A binder for this site on an Rrf2 family transcriptional regulator, from Pseudomonadota, has to reconcile two kinds of chemistry. The surface, largely helices and loops, interleaves nonpolar side chains that can be buried with charged and polar groups that need either a partner or access to water.

The target sequence is: MRLTTFTDYTFRVLIYLGLHPDTLATVGELADCYDISRNHLTKVVHYLGQNGYIETLRGKGGGIKLALKPEVIQIGVLVRDTEKNSLLVECFSMEQCHCKIVPACRLTGILLEAQQAFFQVLDRYTLNDLIQDRTKLEALLTIKS

The starting binder, a 63-residue minibinder with two helices joined by a loop, is: GREELERYFREYQGYSEASRKLSRAAQRLGHKDEEKVERLVEEARRMQRLADRAMDEFIKLLQ

Folding the sequences together gives this model.
């Protein structure tokens, strides 16, 4: 199973900003760090700003930073939002679904159970969980010059 | 029956939508009121758990 490229880039941006909470980052810095096209990152940054995950500061010396504490950025919420067009539940409707035979309903039920298990795992984690270990590793490996 | 199946699906939808709205409200507040953000996130989690329970019942009726 594979998340979309958009979701992957969304996480990379948030992780980078979470690891550097006191500094502004630019799209150029993110693109260079991850070797990702600036065009794709611009779309991701726009999405994150529109949804209140980041703040954009315009002008010379500007950039982006987190608008929320990592502890309140829930992984399951983010993935539900960025993957909403791929979710099986979004396609299911009592009015739109013509599930006329029991085998089709049973398969749908199994797939919904699998999707729910996936999100129940993600709902246990926040962005803080993703950067806490990275911060410890960076402290262990970073020796002042 | 079908009436029970539809009831659980509507419950799932209602709780799921409530959870999404609470999460978006927390996102709009950001740093303006961190205590309220934490409370909104906690309530969104509660609504999501209720949505999950309704979906569990819905899945059981499909099987």
């Amino acid at each position: 199973m594979r998340l979309t490229t958009f979701t992957d880039y969304t996480f990379r941006v948030l992780i980078y900003l979470g690891l550097h909470p006191d500094t502004l980052a630019t799209v150029g810095e993110l693109a260079d760090c991850y070797d990702i096209s600036r065009n794709h990152l611009t779309k991701v940054v726009h999405y994150l700003g529109q949804n209140g995950y980041i703040e954009t500061l315009r002008g010379k010396g500007g950039g982006i930073k987190l608008a929320l504490k990592p502890e309140v950025i829930q992984i399951g919420v983010l993935v539900r939002d960025t993957e909403k067009n791929s979710l099986l539940v979004e396609c299911f409707s009592m009015e739109q679904c013509h599930c006329k035979i029991v085998p089709a309903c049973r398969l749908t039920g199994i797939l919904l159970e699998a999707q729910q298990a996936f999100f129940q795992v993600l709902d246990r984690y926040t962005l803080n969980d993703l950067i806490q270990d990275r911060t410890k590793l960076e402290a262990l490996l970073t020796i002042k010059s | 029956g079908r009436e029970e199946l539809e009831r659980y699906f509507r419950e799932y939808q209602g709780y799921s939508e409530a959870s999404r709205k609470l999460s978006r409200a927390a996102q709009r507040l950001g740093h303006k009121d961190e205590e309220k953000v934490e409370r909104l996130v906690e309530e969104a989690r509660r609504m999501q758990r209720l949505a999950d329970r309704a979906m569990d019942e819905f899945i059981k009726l499909l099987q």

All structures here are predicted, and every effect on binding is computed from their interfaces rather than measured. Each candidate is made from, and compared with, the template: the highest-ranking design up to that point. Edits always refer to the binder.

H31F ranks better and enters the template. The histidine, in the binder's connecting loop, lies against target A67 and L68 and hydrogen-bonds to the A67 backbone. Phenylalanine gives up that bond but extends its contact to target K69, which binder E34 now touches less. Nonpolar coverage seems to be worth more here than the hydrogen bond.

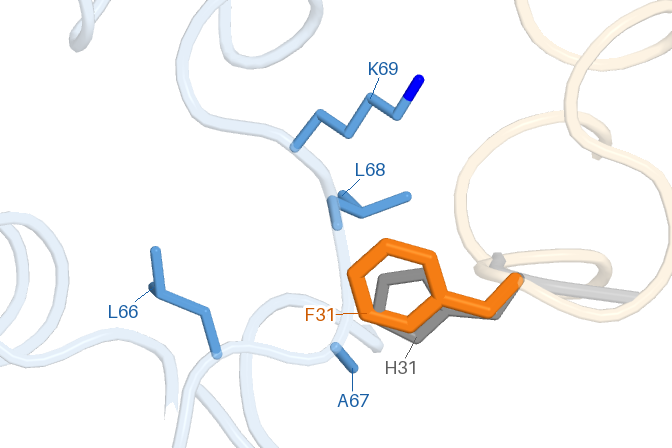
H31F beside target A67, L68 and K69, with the old side chain in gray, the new one in orange and target residues in blue. Only one of the repeated predictions is pictured each time, with dashes for its possible hydrogen bonds; the text counts only contacts that most of the models share.

With E34D/E38P, predicted affinity falls. Early in the second helix, the shorter aspartate loses the salt bridge that E34 makes with target K69. Proline removes only a marginal contact, but it may also strain the helix, so either edit could be responsible.

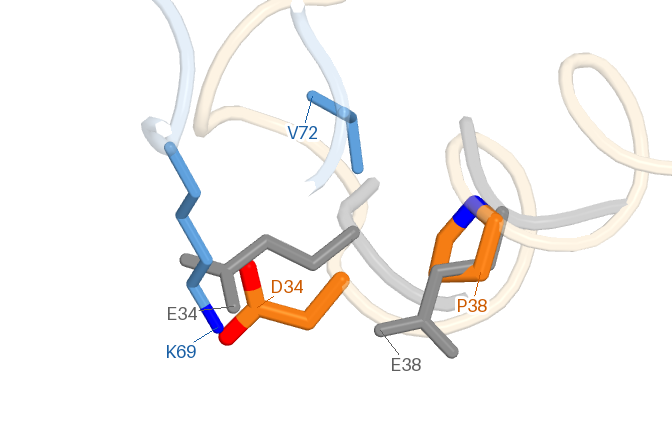
E34D/E38P with target K69 and V72.

D52N/I59E is strongly disfavored by the calculation, which finds no reliable binding arrangement. Asparagine would remove a like charge near target D123, but glutamate replaces an isoleucine resting on target L112 and E113. An acid between a leucine and another acid is the likelier culprit, though the edits are not tested apart.

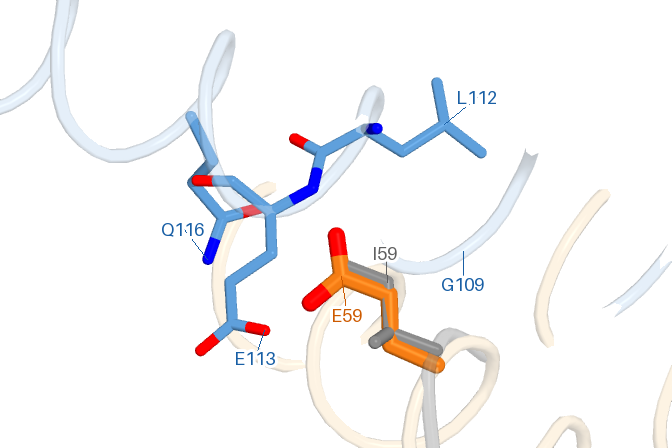
I59E, overlaid on the template's pose, with target G109, L112, E113 and Q116.

F31R/Q48R leaves the ranking essentially unchanged, and the template stays. R31 only grazes the loop residues that phenylalanine covers. In the second helix, R48 lies along target R80 as glutamine does, now with like charges close together. The edits may be individually neutral or may offset each other.

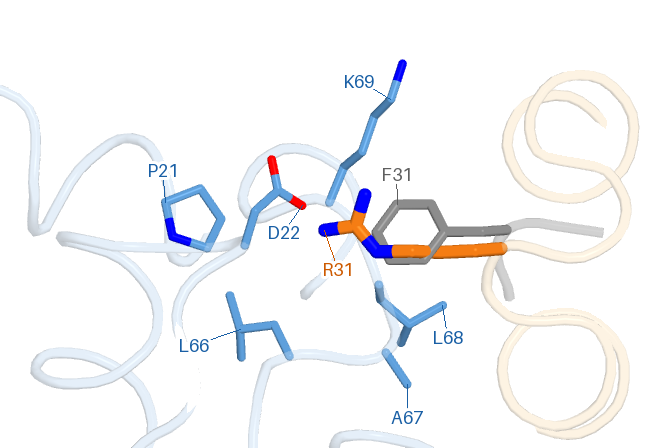
F31R near target L66, A67, L68 and K69.

F9M/Q27W ranks far lower. Both edits are in the first helix. Methionine keeps target M94 but loses V89 and F92, and binder L5 and F58 also lose contact with this nonpolar patch. Tryptophan reaches target L68 and V77 at the price of glutamine's hydrogen bond to Y53. With both ends of the interface altered, the cost cannot be assigned.

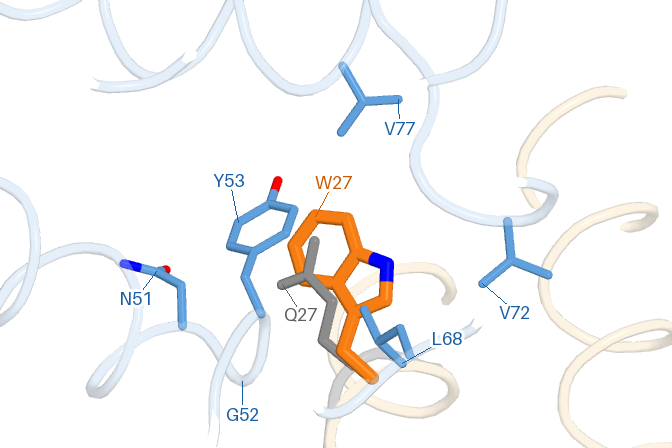
Q27W among target N51, Y53, L68 and V77.

R45N lowers predicted affinity. Midway along the second helix, asparagine preserves the hydrogen bond to target Q74 but lacks arginine's broader contact with that residue. A hydrogen bond alone is apparently not enough.

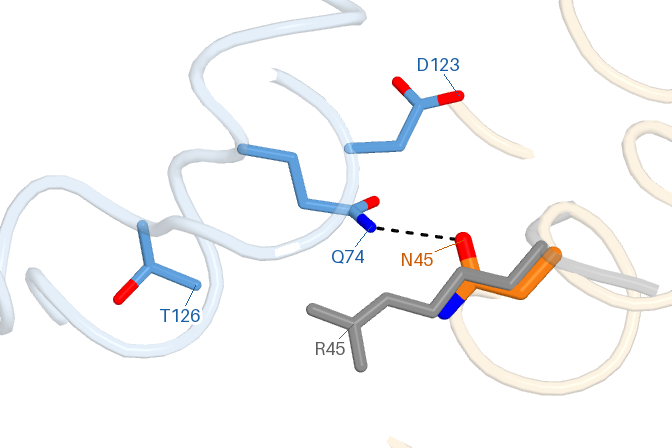
R45N with target Q74, D123 and T126.

L62A/Q63H ranks worse. At the binder's C-terminus, L62 sits against target G109, where the absence of a side chain leaves room for a bulky partner. Alanine scarcely reaches it, and binder I59 loses target L112. Histidine gains contact with target I110, but this evidently does not compensate.

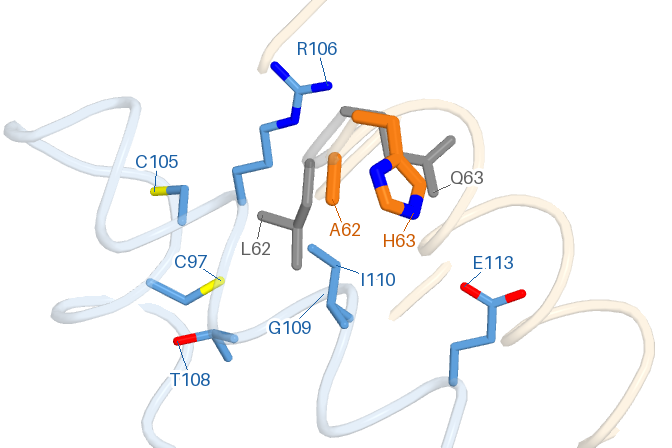
L62A/Q63H with target R106, G109, I110 and E113.

For R20Y/M55W, the ranking drops steeply and the complex cannot be modelled with confidence. Tyrosine removes a first-helix salt bridge to target D81, while tryptophan puts a large, rigid ring where flexible methionine meets target Q116. Lost charge pairing and crowding are both plausible causes.

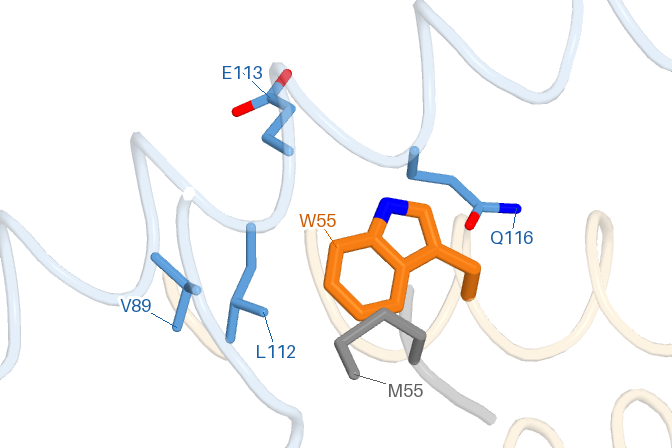
M55W with target V89, L112 and Q116.

F9Y/D56E ranks about level with the template and is not kept. Tyrosine retains target F92 but not V89 or M94, and binder Y12 also leaves V89. Glutamate loses aspartate's hydrogen bond to target Q116. These losses do not explain the even result.

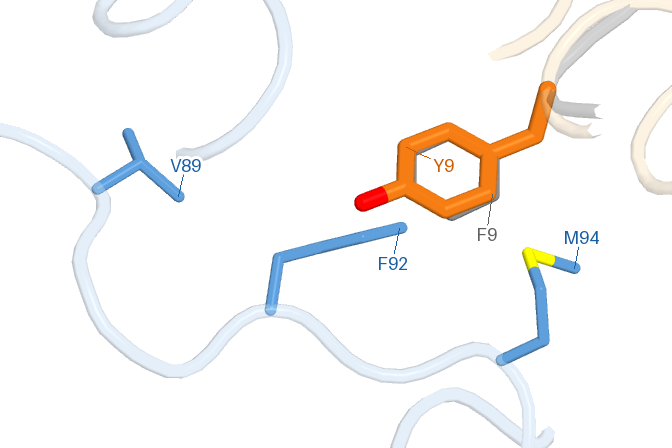
F9Y with target V89, F92 and M94.

Q48R/D56S is favored by the calculation, and both edits join the template. R48 again lies against target R80; arginines can stack despite their shared charge. Serine keeps the hydrogen bond to target Q116 while removing a negative charge, although binder M55 loses its contact there. A more positive binder face may suit this acid-rich stretch of the target, but neither edit is isolated.

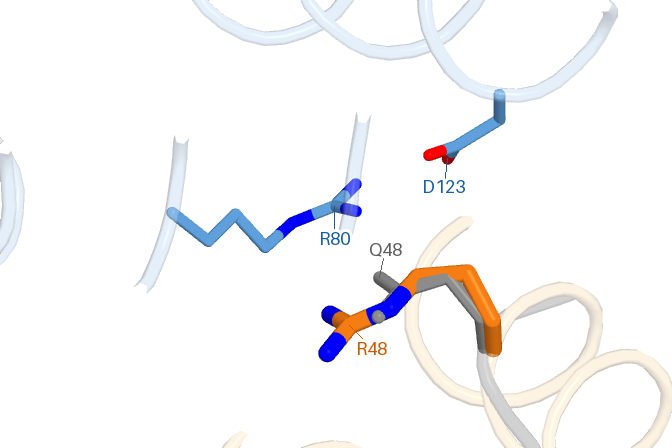
Q48R with target R80 and D123.

R45K makes no appreciable difference to predicted affinity and is set aside. In the current template, R45 hydrogen-bonds to target Q74 and the D123 backbone, whereas lysine merely brushes Q74. Since lysine is tolerated and asparagine is not, length or positive charge may matter more than these particular bonds.

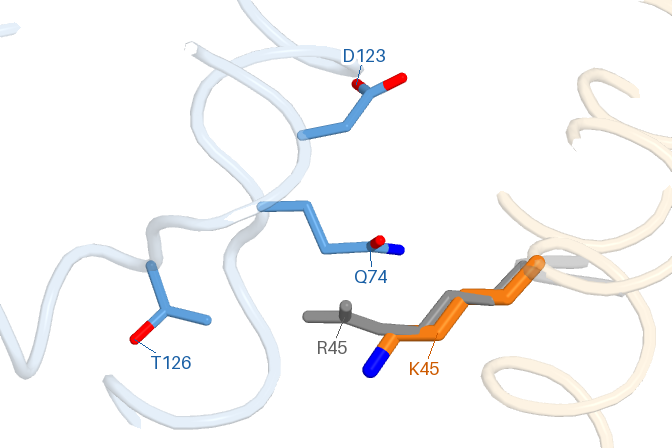
R45K with target Q74, D123 and T126.

R24Q/A26V ranks much worse, with no dependable placement of the binder. Late in the first helix, R24 touches and hydrogen-bonds to target N51, while A26 is only just within reach of target L68. Glutamine sacrifices charge and length, and branched valine suits a helix less well than alanine; either could contribute.

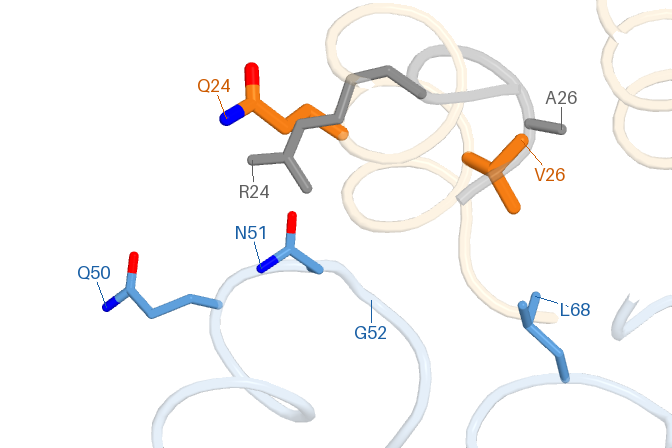
R24Q/A26V with target N51, G52 and L68.

With E38D, the ranking holds steady and the template is unchanged. Both acids make only glancing contact with target V72, consistent with a peripheral position.

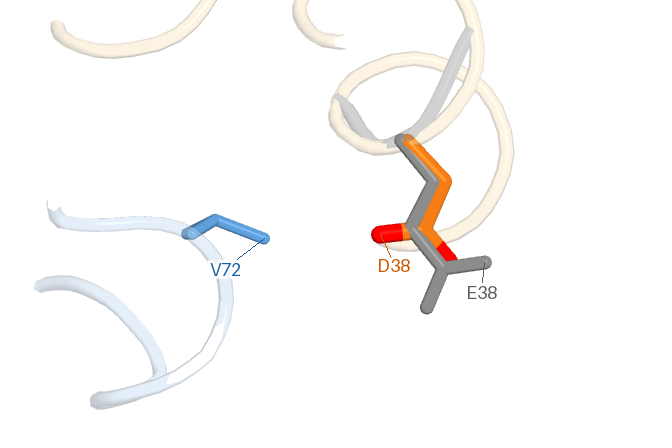
E38D beside target V72.

R48H sends predicted affinity sharply down. Histidine forms hydrogen bonds to target R80 and D123 but loses the side-by-side contact with R80, and binder R24 loses its bond to target N51. Glutamine and arginine both lie along R80, so a long, flexible side chain may seat the binder better than a short ring does.

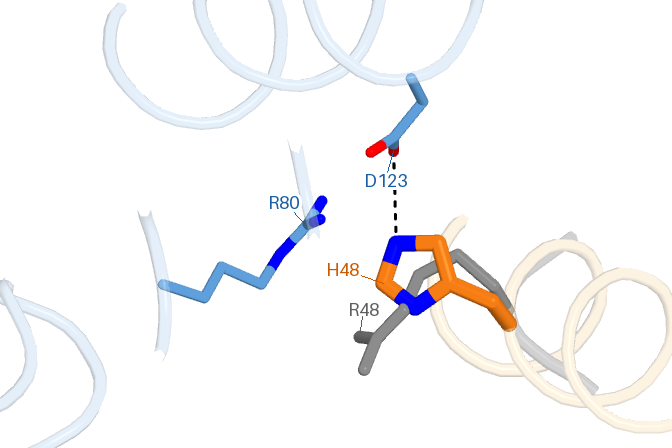
R48H with target R80 and D123.

F9L/S56T is neither favored nor disfavored, and is not carried forward. Threonine's hydroxyl keeps the bond to target Q116. Leucine holds target M94 but loses F92, and binder F58 loses M94. This tolerance suggests that the missing ring at position 9 does not by itself explain F9M/Q27W.

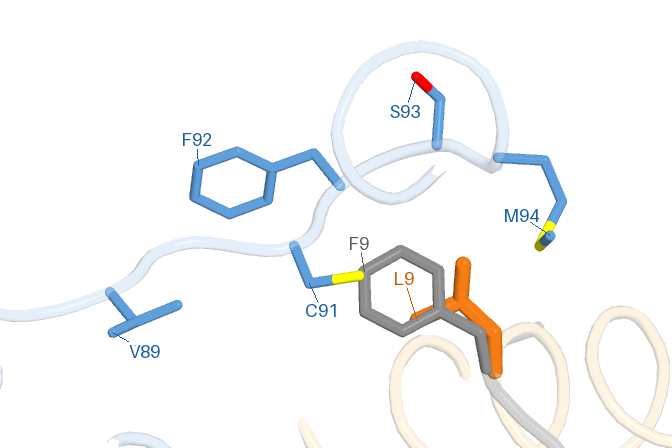
F9L with target V89, F92 and M94.

The calculation heavily disfavors D52S/M55P and gives no trustworthy complex. The backbone of D52 hydrogen-bonds to target Q116, and M55 rests on target L112. Proline within the second helix removes that methionine and probably distorts the backbone nearby, though serine may share the cost.

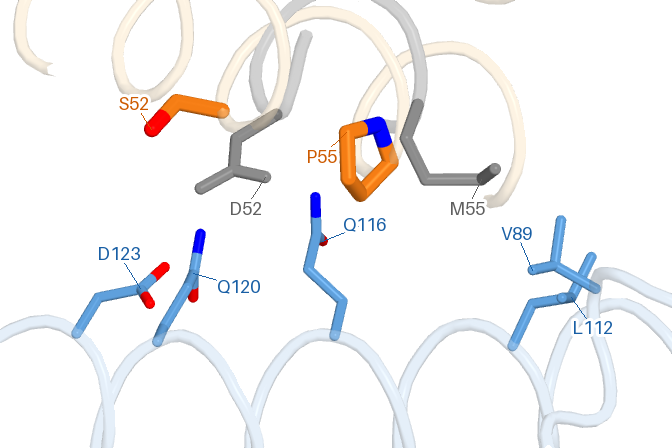
D52S/M55P, overlaid on the template's pose, with target L112, Q116 and D123.

E34K ranks lower. Lysine still touches target K69, but a salt bridge becomes a meeting of two positive charges. Together with the earlier aspartate variant, this suggests that the position benefits from both negative charge and reach.

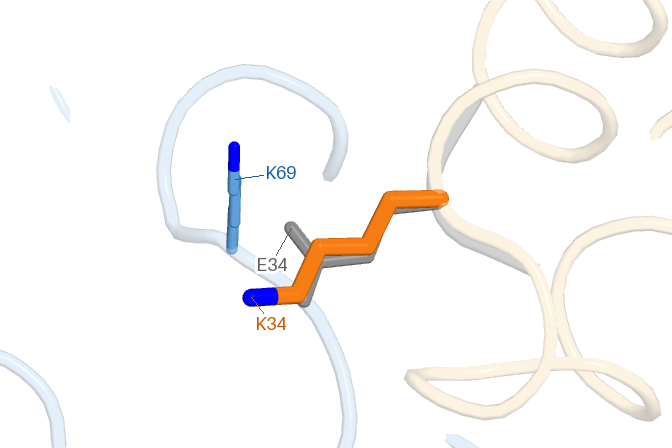
E34K beside target K69.

With Q27R/Q63L, predicted affinity rises, and the pair is adopted. R27 keeps the contact and hydrogen bond with target Y53, and adds contact with G52, a bond to the N51 backbone and a salt bridge to D81. L63 trades a hydrogen bond to target E113 for contact with G109 and I110 and a backbone bond to R106. Binder L62 also gains target T108, and binder R2 bonds to the target C97 backbone. Both edits look useful, but their shares are unknown.

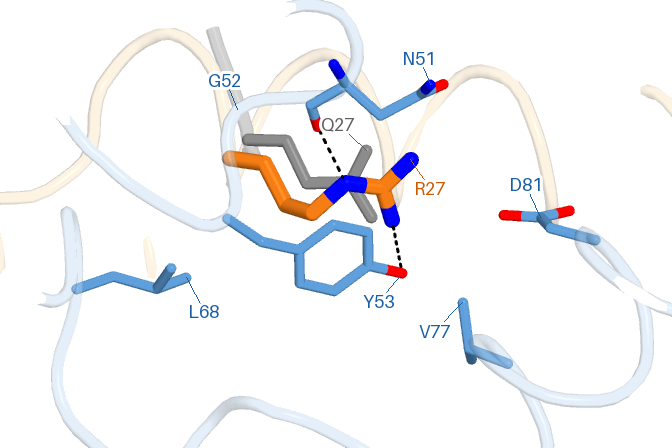
Q27R with target N51, G52, Y53 and D81.

This candidate is the best overall. It carries Q27R/H31F/Q48R/D56S/Q63L, ranks far above the starting design and has a confidently predicted interface.

Its sequence is: GREELERYFREYQGYSEASRKLSRAARRLGFKDEEKVERLVEEARRMRRLADRAMSEFIKLLL

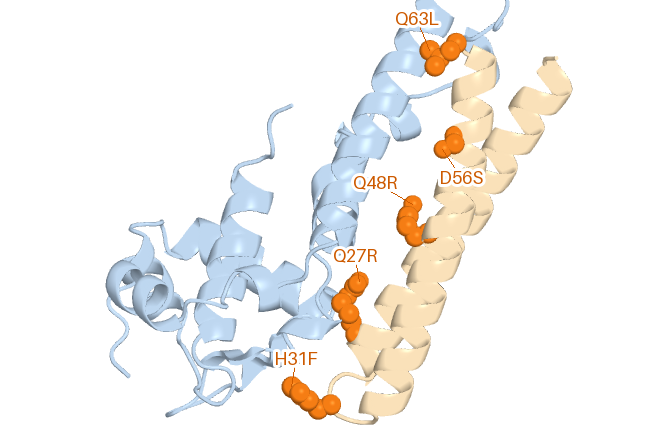
The final complex, with the target in pale blue, the binder in pale orange and side chains that differ from the start as orange spheres.

The predictions favor a binder that covers the target's nonpolar patches and meets its polar groups with long side chains. The clearest evidence, from single edits, supports phenylalanine at binder position 31 against target A67 to K69, glutamate at 34 opposite K69, arginine or lysine at 45 near Q74, and arginine over histidine at 48 beside R80.

Paired edits point, less certainly, to arginines at binder positions 20, 24 and 27 around target N51, Y53 and D81, and a small hydroxyl side chain at 56 for Q116. They also favor nonpolar M55, I59, L62 and L63 along the target helix from T108 to E113. Binder F9 and F58 cover target F92 and M94, with some latitude at position 9. The calculations argue against a positive charge at 34, asparagine at 45 and histidine at 48, and probably against prolines in the second helix, tryptophan at 55 or an acid at 59. An added hydrogen bond is no assurance of better predicted binding when it displaces a well-fitting side chain.